Engineer: The target is a leucine-rich repeat-containing N-terminal plant-type domain-containing protein from Gossypium, possibly just one domain of it.

Target sequence: MSLSGFLPPHIGNLSFLTWLNMKNNNFHGPLPAQLANLHRVKYIQLSFNGFYGEIPSWFGSFPKLKYLSLSHNNFTGEIPSNMFEGIPRLQVLYLAKDGLSGKIPMSLFECKELQDIDLAGNKLEGILPKK

Starting antibody Fv: VH: QVQLVQSGAEVKKPGASVKVSCKASGYTFTNYPYHWVRQAPGQGLEWMGTINPNNGNTNYAQKFQGRVSMTRDTSTSTVYMELSSLRYEDTAVYYCARNDPRTYGGVDLSESVTLDYWGQGTLVTVSS VL: QSVLTQPASVSGSPGQSITISCTGTSSKVGLFLGASWYQQHPGKAPKLMIYEDNQRPSGVSSRFSGSKSGNTASLTISGLQAEDEADYYCFSFNHKIGWVFGGGTKLTVL

Modelled complex:
Amino acid sequence: MSLSGFLPPHIGNLSFLTWLNMKNNNFHGPLPAQLANLHRVKYIQLSFNGFYGEIPSWFGSFPKLKYLSLSHNNFTGEIPSNMFEGIPRLQVLYLAKDGLSGKIPMSLFECKELQDIDLAGNKLEGILPKK
Amino acid sequence: QVQLVQSGAEVKKPGASVKVSCKASGYTFTNYPYHWVRQAPGQGLEWMGTINPNNGNTNYAQKFQGRVSMTRDTSTSTVYMELSSLRYEDTAVYYCARNDPRTYGGVDLSESVTLDYWGQGTLVTVSS
Amino acid sequence: QSVLTQPASVSGSPGQSITISCTGTSSKVGLFLGASWYQQHPGKAPKLMIYEDNQRPSGVSSRFSGSKSGNTASLTISGLQAEDEADYYCFSFNHKIGWVFGGGTKLTVL
């Protein structure tokens, strides 16, 4: 049995959270903007849900973020061009099997600690950073 | 007072199965994920897997996939671990442990694992 | 063998500080997060001493502290006492493997 519905905006009130993991549920809808309040978060795993809309630019508001997976959802549009400037400690990025389009942002090359990346199964253009 | 009380020691033959229970008391059973950890004689701790008591979802260590089954009974506040096709090397003390949840509205297998309370352990001996 | 390497044993005299390391065996194994430390006396269940790298649960002596740098987590025990003699295990999440214990370290108080 899986959790379903929309991700509650009040999760953003849990400012102490270092881990947000809702993998493999039946969540839908856009990500609530209140998630931008999780300034301590190091790990975000939202893969295998039905989230939709564009990837929000406020993902660049997570200075301690090391792991991000939004793979296997219904995200569309482009990856925000300046998103990775705000997450310099990022080491793992999984955005596979969404509906993403446009160019891979050059800001991704600024993530000097990046060690694992998967953007497959999208309509993205451009060059990945050297591993 | 938080307690995790496990079933008593078991002696089994190779090829058999064992089912260990862990009964929680002193708190709301469904608010915490439960983990199973074993320790062979003279050896270190080995994580086996976890169960979410709200929905029964499990996540098993790769080594035990296919041989382990974790279940719960919310009416008795009890979690279970069953290990099948027992071998001599499965001789160990089996612990249940509670995880302190950090997720919205309940317990999720996906939160940080902090094993704050442990059962007393159950010795399972596999011998012929 | 565990992908988290701990020294098999460490020792110290009463009053000293000691540090137990817990290191990912290779950067290619991936990212480790959320280190916690467990103390185990003979014949007893493990006890949580440190979680989330450096957080101390209520009721654990301030002589115990944790830190992490890169793929290495460390447990430091200051003011070493006889009752600190025990086995110590780190426990951490690896994004490719899942939750994993280190091999354990036997602390002897001389």

Analyst: All structures and binding outcomes here are computed predictions, not measurements.

Engineer: With sequential numbering, H: and L: for the heavy and light chains, and no prefix for the target, what does H:P101->I + H:D108->E + H:L109->I do?

Analyst: It ranks higher than the start and becomes the working design. All three swaps lie in CDR-H3. H:I109 rests against L17, where leucine had no stable contact, and nearby H:V107 gains M22. H:E108, like the aspartate, only grazes the target, and position 101 stays clear of it. Added hydrophobic contact may explain the gain, though no swap is isolated.

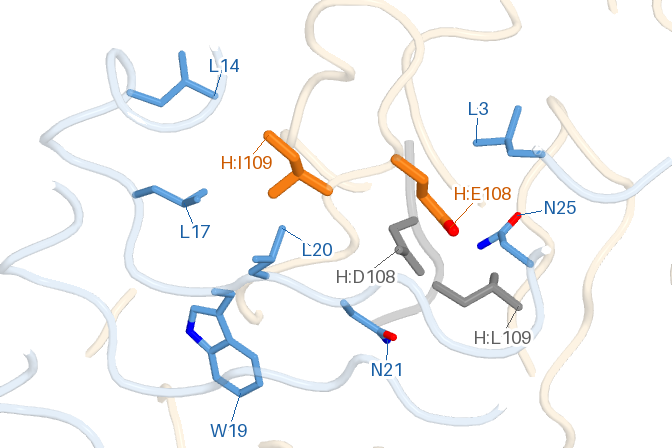
H:L109->I and H:D108->E near L17, W19, L20 and N21, with old side chains gray, new ones orange and target residues blue. The close-ups each come from a single predicted structure, whose polar contacts are dashed; the text counts only contacts that most of the models share.

Engineer: What about H:V107->I + H:S112->E + L:G30->A?

Analyst: Predicted affinity decreases, so the working design stays. H:I107 keeps M22 and adds L3, while H:E112 merely brushes T18 and K42. In CDR-L1, however, the residue next to the new alanine, L:L31, loses K66 and V92, which may outweigh that gain.

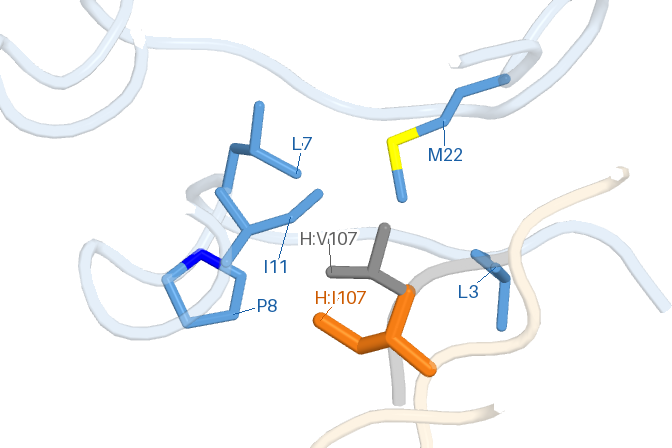
H:V107->I beside L3, I11 and M22.

Engineer: And L:G30->A alone?

Analyst: That swap is predicted to be harmful and is dropped. Glycine skims Q115, and alanine skims Q91 instead. L:L31 loses K66, Q91 and V92, and new contacts from L:K28 to Q115 and L:F32 to K66 apparently fail to compensate. Glycine allows backbone shapes that alanine disfavors, so it may help seat this loop.

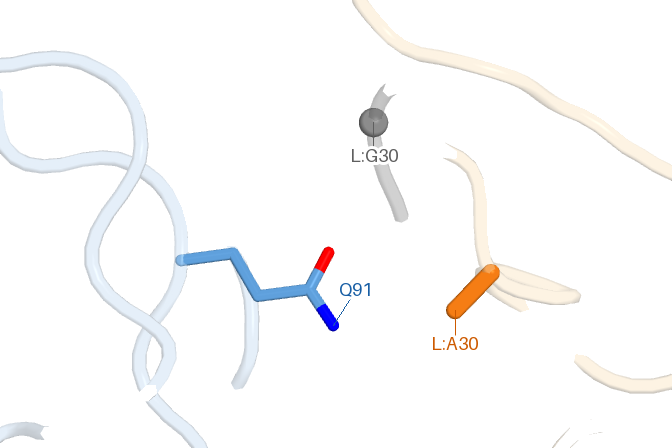
L:G30->A near Q91.

Engineer: How does H:D100->S + L:N54->S fare?

Analyst: It is predicted to stabilize the complex, and both swaps carry forward. Neither position, in CDR-H3 and CDR-L2 respectively, holds a lasting target contact before or after. L:L31 picks up Y67, so the effect may be indirect.

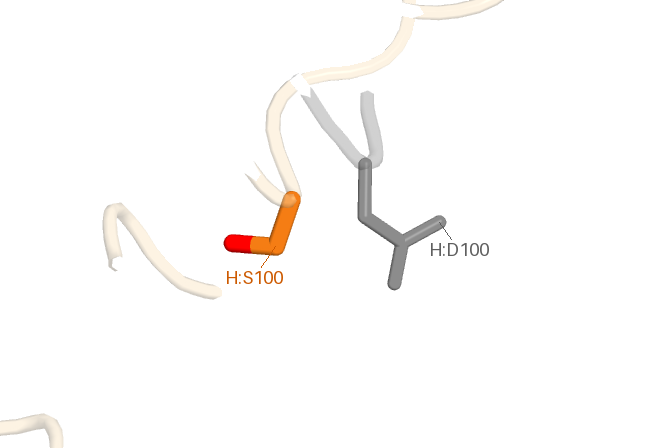
H:D100->S, with no target residue close enough to draw.

Engineer: What happens with H:N55->V + H:E108->K + L:F93->V?

Analyst: This ranks far lower and is discarded. No reliable pose emerges, so only the old contacts can guide us. In the working design, H:E108 now hydrogen-bonds to W19 and N21, and L:F93 in CDR-L3 lies against W19 and Y43. Reversing the first's charge or removing the second's ring could spoil those interactions. H:N55, in CDR-H2, has no consistent contact to lose.

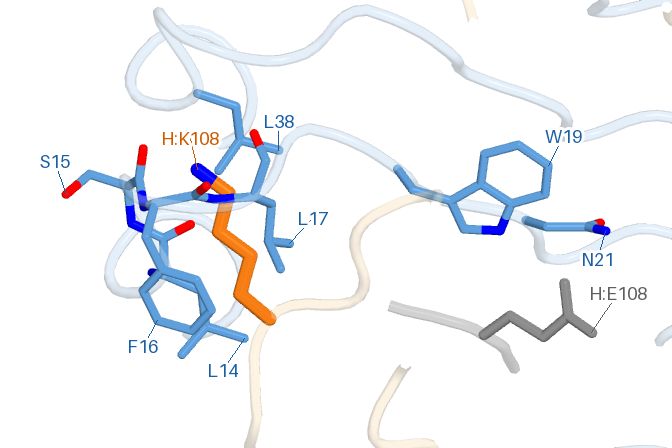
H:E108->K near F16, L17, W19 and N21.

Engineer: What about H:N55->L + H:E111->W + L:L31->K?

Analyst: It is predicted to bind far more weakly, again without a trustworthy pose, and nothing is kept. H:E111 normally leans on F16 and makes a backbone hydrogen bond with T18, where tryptophan may be too bulky. L:L31 nestles among K66, Y67, Q91 and V92, so lysine would bring a positive charge near K66. The individual costs are unknown.

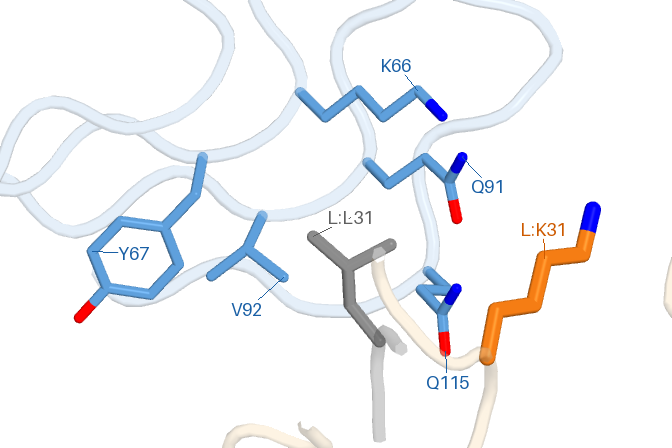
L:L31->K among K66, Y67, Q91 and V92.

Engineer: How about H:I109->T + L:L33->N?

Analyst: Predicted affinity decreases sharply, and the working design stands. Threonine still meets L17, but offers less hydrophobic surface. In CDR-L1, asparagine touches W19 instead of the leucine's Y43 and K66. L:L31 cedes K66 and Y67 to L:F32, and H:E108 loses its hydrogen bond to W19. Both swaps put polar groups into largely nonpolar contacts, a plausible source of the cost.

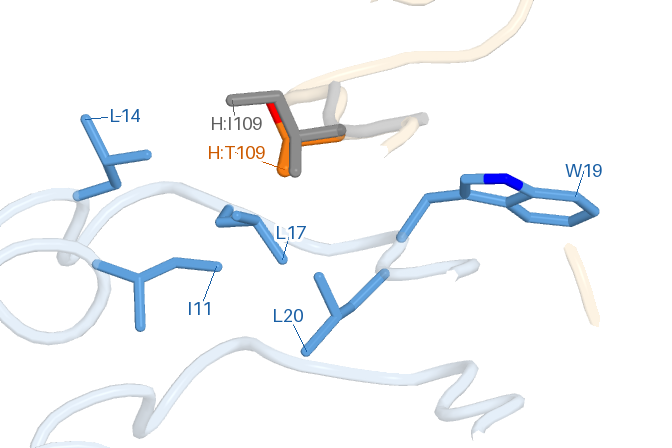
H:I109->T near L14, L17 and L20.

Engineer: What does H:P33->L + H:S112->E + H:V113->L give?

Analyst: The set is predicted to be helpful and becomes the working design. Position 33, in CDR-H1, remains off the target, and position 112 only grazes T18 either way. H:L113 sits against W19 as valine did, and L:L33 now reaches that ring too. Fuller enclosure of the tryptophan is a possible reason, but the credit belongs to the set.

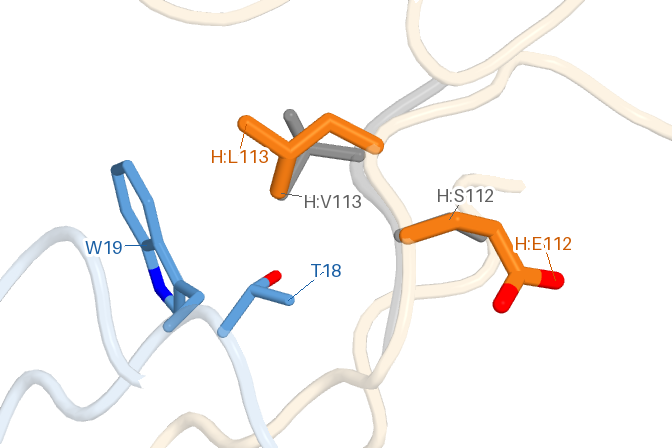
H:V113->L and H:S112->E beside T18 and W19.

Engineer: And H:I109->L + H:L113->N + L:G30->A?

Analyst: The design ranks lower, so none carries forward. H:L109 keeps L17, but H:N113 hardly reaches W19, although H:S110 gains contact there. L:A30 loses glycine's faint touch on Q115. That alanine was already unfavorable alone, and thinner hydrophobic cover on W19 may add to the loss.

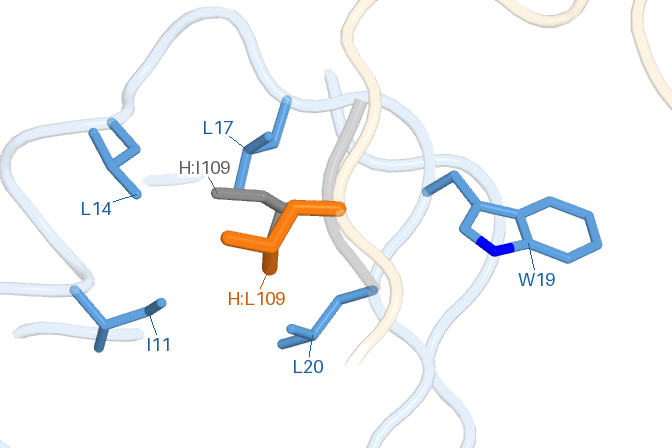
H:I109->L near L14, L17 and L20.

Engineer: What does H:V107->I do by itself?

Analyst: It is predicted to be harmless but no improvement, so valine stays. Valine already fits against L3, M22 and F27, and isoleucine adds I11. Meanwhile H:N55 loses M1 and L:H95 stops resting on Y94. This hydrophobic patch seems to accept either branched side chain.

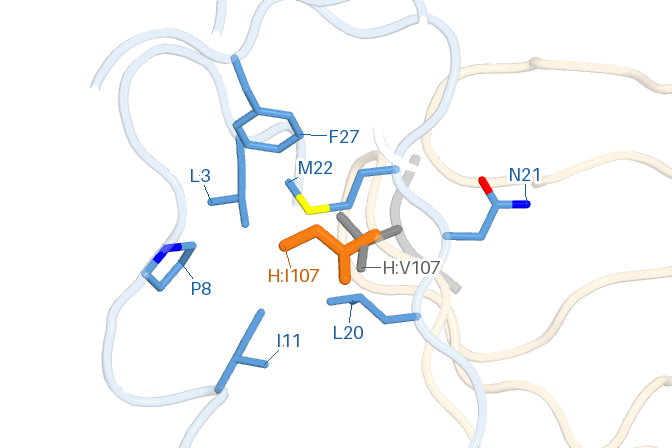
H:V107->I among L3, I11, M22 and F27.

Engineer: What about H:I101->F + H:E108->L + L:L33->I?

Analyst: They are predicted to destabilize the complex severely and are set aside. H:I101 has come to lie on W19, a contact phenylalanine lacks. H:L108 loses the glutamate's hydrogen bonds to W19 and N21, and L:I33 trades K66 for Y67. The pose shifts, and H:G106 and H:S110 lose backbone bonds to N25 and T18. New contacts, including a salt bridge from L:D53 to K42, seem a poor exchange for that network.

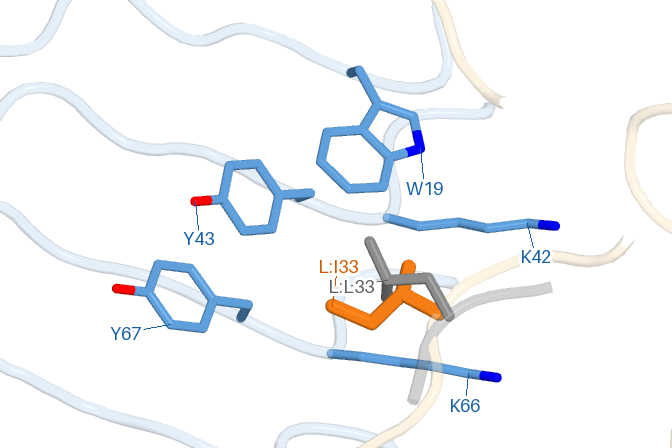
L:L33->I near W19, Y43, K66 and Y67.

Engineer: How does H:L113->E + L:S27->D turn out?

Analyst: It ranks far lower, leaving the working design unchanged. H:E113 still meets W19 and adds a hydrogen bond to T18, while L:D27, in CDR-L1, loses serine's contact with Q115. These small differences hardly explain so large a drop. Partly burying a carboxylate against tryptophan could be costly, but that is an inference.

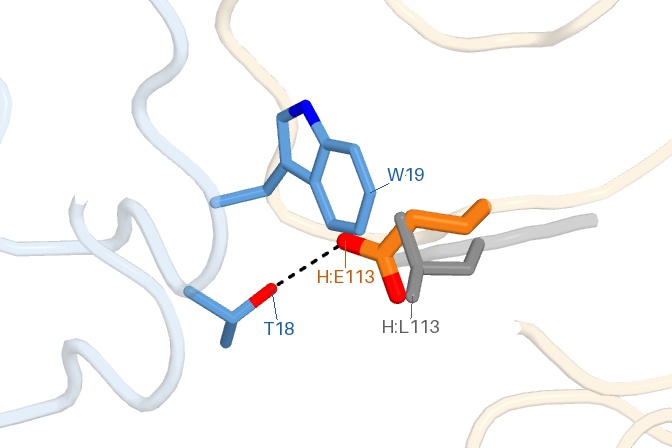
H:L113->E beside T18 and W19.

Engineer: And H:E108->T + L:S27->Q + L:W99->F?

Analyst: Predicted affinity decreases greatly, so these go no further. Threonine keeps a hydrogen bond to W19 and the backbone pairing with N21, but loses the glutamate's other N21 contacts. L:Q27 only brushes Q115. In CDR-L3, the smaller L:F99 no longer reaches W19. Each swap weakens a contact, so they may share the cost.

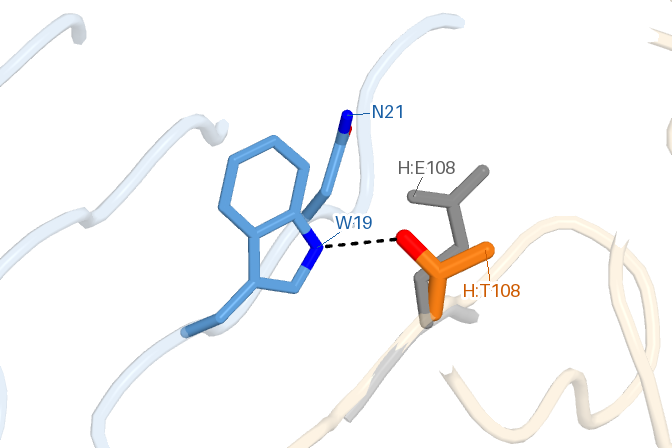
H:E108->T beside W19 and N21.

Engineer: What does H:N99->G do?

Analyst: The design is predicted to bind more tightly and takes over as the working design. Neither residue makes a lasting target contact, and L:H95 even loses Y94, so the contacts do not explain it. Glycine near the base of CDR-H3 might let the loop settle more comfortably.

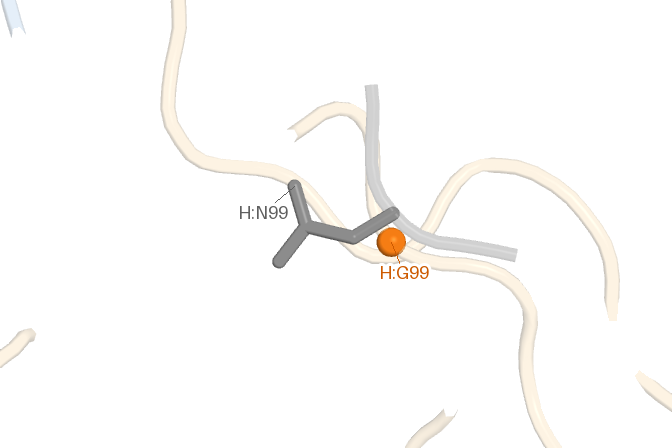
H:N99->G, with no target residue within drawing range.

Engineer: How about H:N55->F?

Analyst: Predicted affinity is about unchanged, and asparagine remains. It touches M1, while the larger ring spreads over M1, S2 and L3. Extra contact at this end of the target chain apparently adds little.

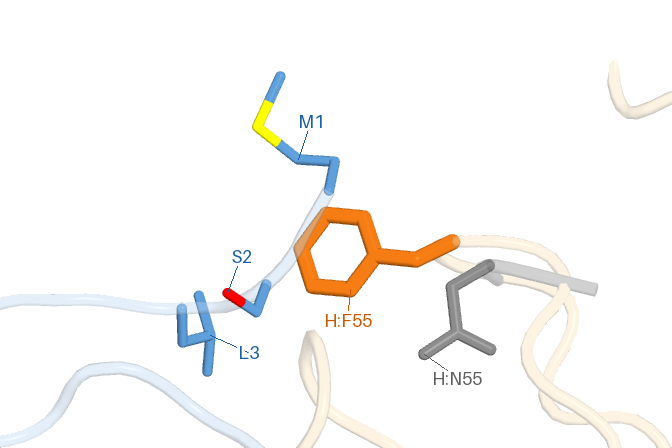
H:N55->F beside M1, S2 and L3.

Engineer: What about H:V107->I + H:I109->L?

Analyst: The pair ranks about level with the working design and is not adopted. Position 107 retains L3, M22 and F27, and position 109 retains L17. Both sites seem to tolerate a similar aliphatic side chain, which also makes H:L109 a less likely cause of its earlier combination's loss.

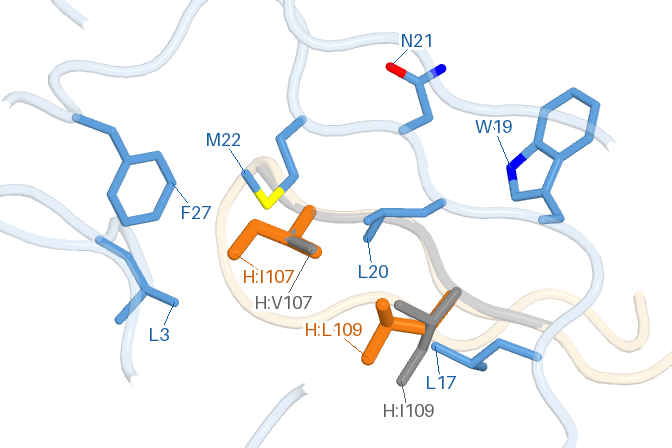
H:V107->I and H:I109->L near L3, L17, M22 and F27.

Engineer: And H:E108->D + L:K28->E + L:F32->Y?

Analyst: This combination is predicted to be harmful and is not kept. The shorter H:D108 retains only the backbone pairing with N21, suggesting that glutamate's reach matters. In CDR-L1, L:E28 gains a backbone hydrogen bond to Q115, while L:Y32 keeps K66 and Q91 but loses Y67. L:H95 regains Y94, but H:N55 loses M1, H:V107 loses L3 and L:L33 loses W19.

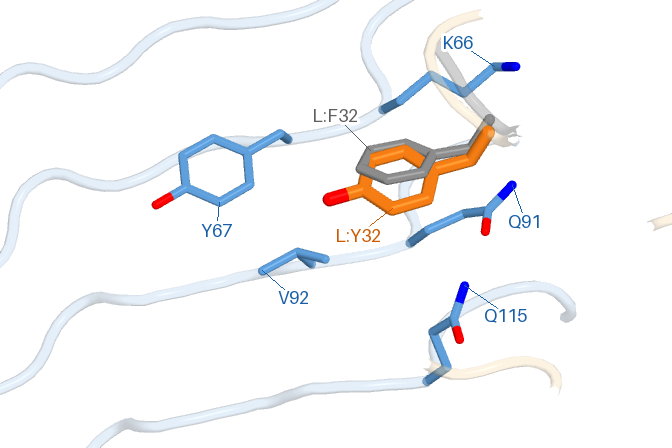
L:F32->Y near K66, Y67 and Q91.

Engineer: Which design is best overall?

Analyst: The one completed by H:N99->G, which ranks far higher than the start and has a confidently predicted interface. It also carries H:P33->L + H:D100->S + H:P101->I + H:D108->E + H:L109->I + H:S112->E + H:V113->L + L:N54->S.

Final sequence: VH: QVQLVQSGAEVKKPGASVKVSCKASGYTFTNYLYHWVRQAPGQGLEWMGTINPNNGNTNYAQKFQGRVSMTRDTSTSTVYMELSSLRYEDTAVYYCARGSIRTYGGVEISEELTLDYWGQGTLVTVSS VL: QSVLTQPASVSGSPGQSITISCTGTSSKVGLFLGASWYQQHPGKAPKLMIYEDSQRPSGVSSRFSGSKSGNTASLTISGLQAEDEADYYCFSFNHKIGWVFGGGTKLTVL

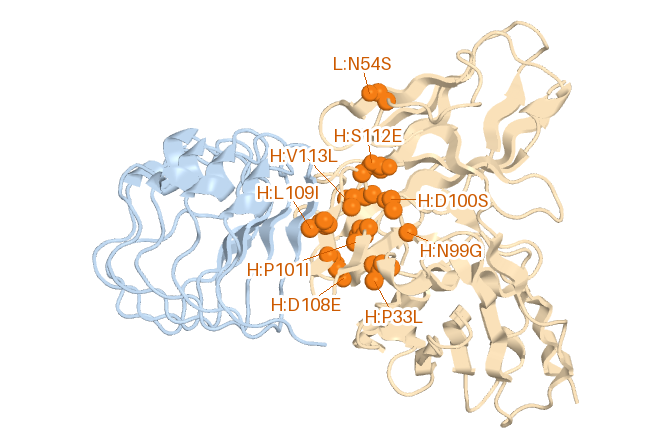
The final complex, with the target pale blue, the binder pale orange and side chains changed from the start as orange spheres.

Engineer: So what does this target want from a binder?

Analyst: The predictions favor surrounding W19 with hydrophobic side chains from both chains: H:I101, H:L113, L:L33, L:F93 and L:W99. CDR-H3 runs along the target, making backbone hydrogen bonds through H:G106, H:E108, H:S110 and H:E111. Glutamate suits position 108, reaching both W19 and N21, and every design replacing it ranks lower, though always alongside other swaps. On either side, aliphatic residues at 107 and 109 cover L3, M22, F27 and L17.

On the light chain, L:F32 and L:L33 cover the area around Y43, K66 and Y67, while L:H95 hydrogen-bonds to D116 and L:K96 forms a salt bridge with it. Away from the interface, the predictions favor glycine at H:99.

They argue against replacing L:G30 with alanine and, less certainly because those swaps come in groups, against polar or charged residues at H:109, H:113, L:31 and L:33, or smaller side chains at L:93 and L:99. Extra bulk at H:55 or H:107 adds contacts without a predicted gain in affinity.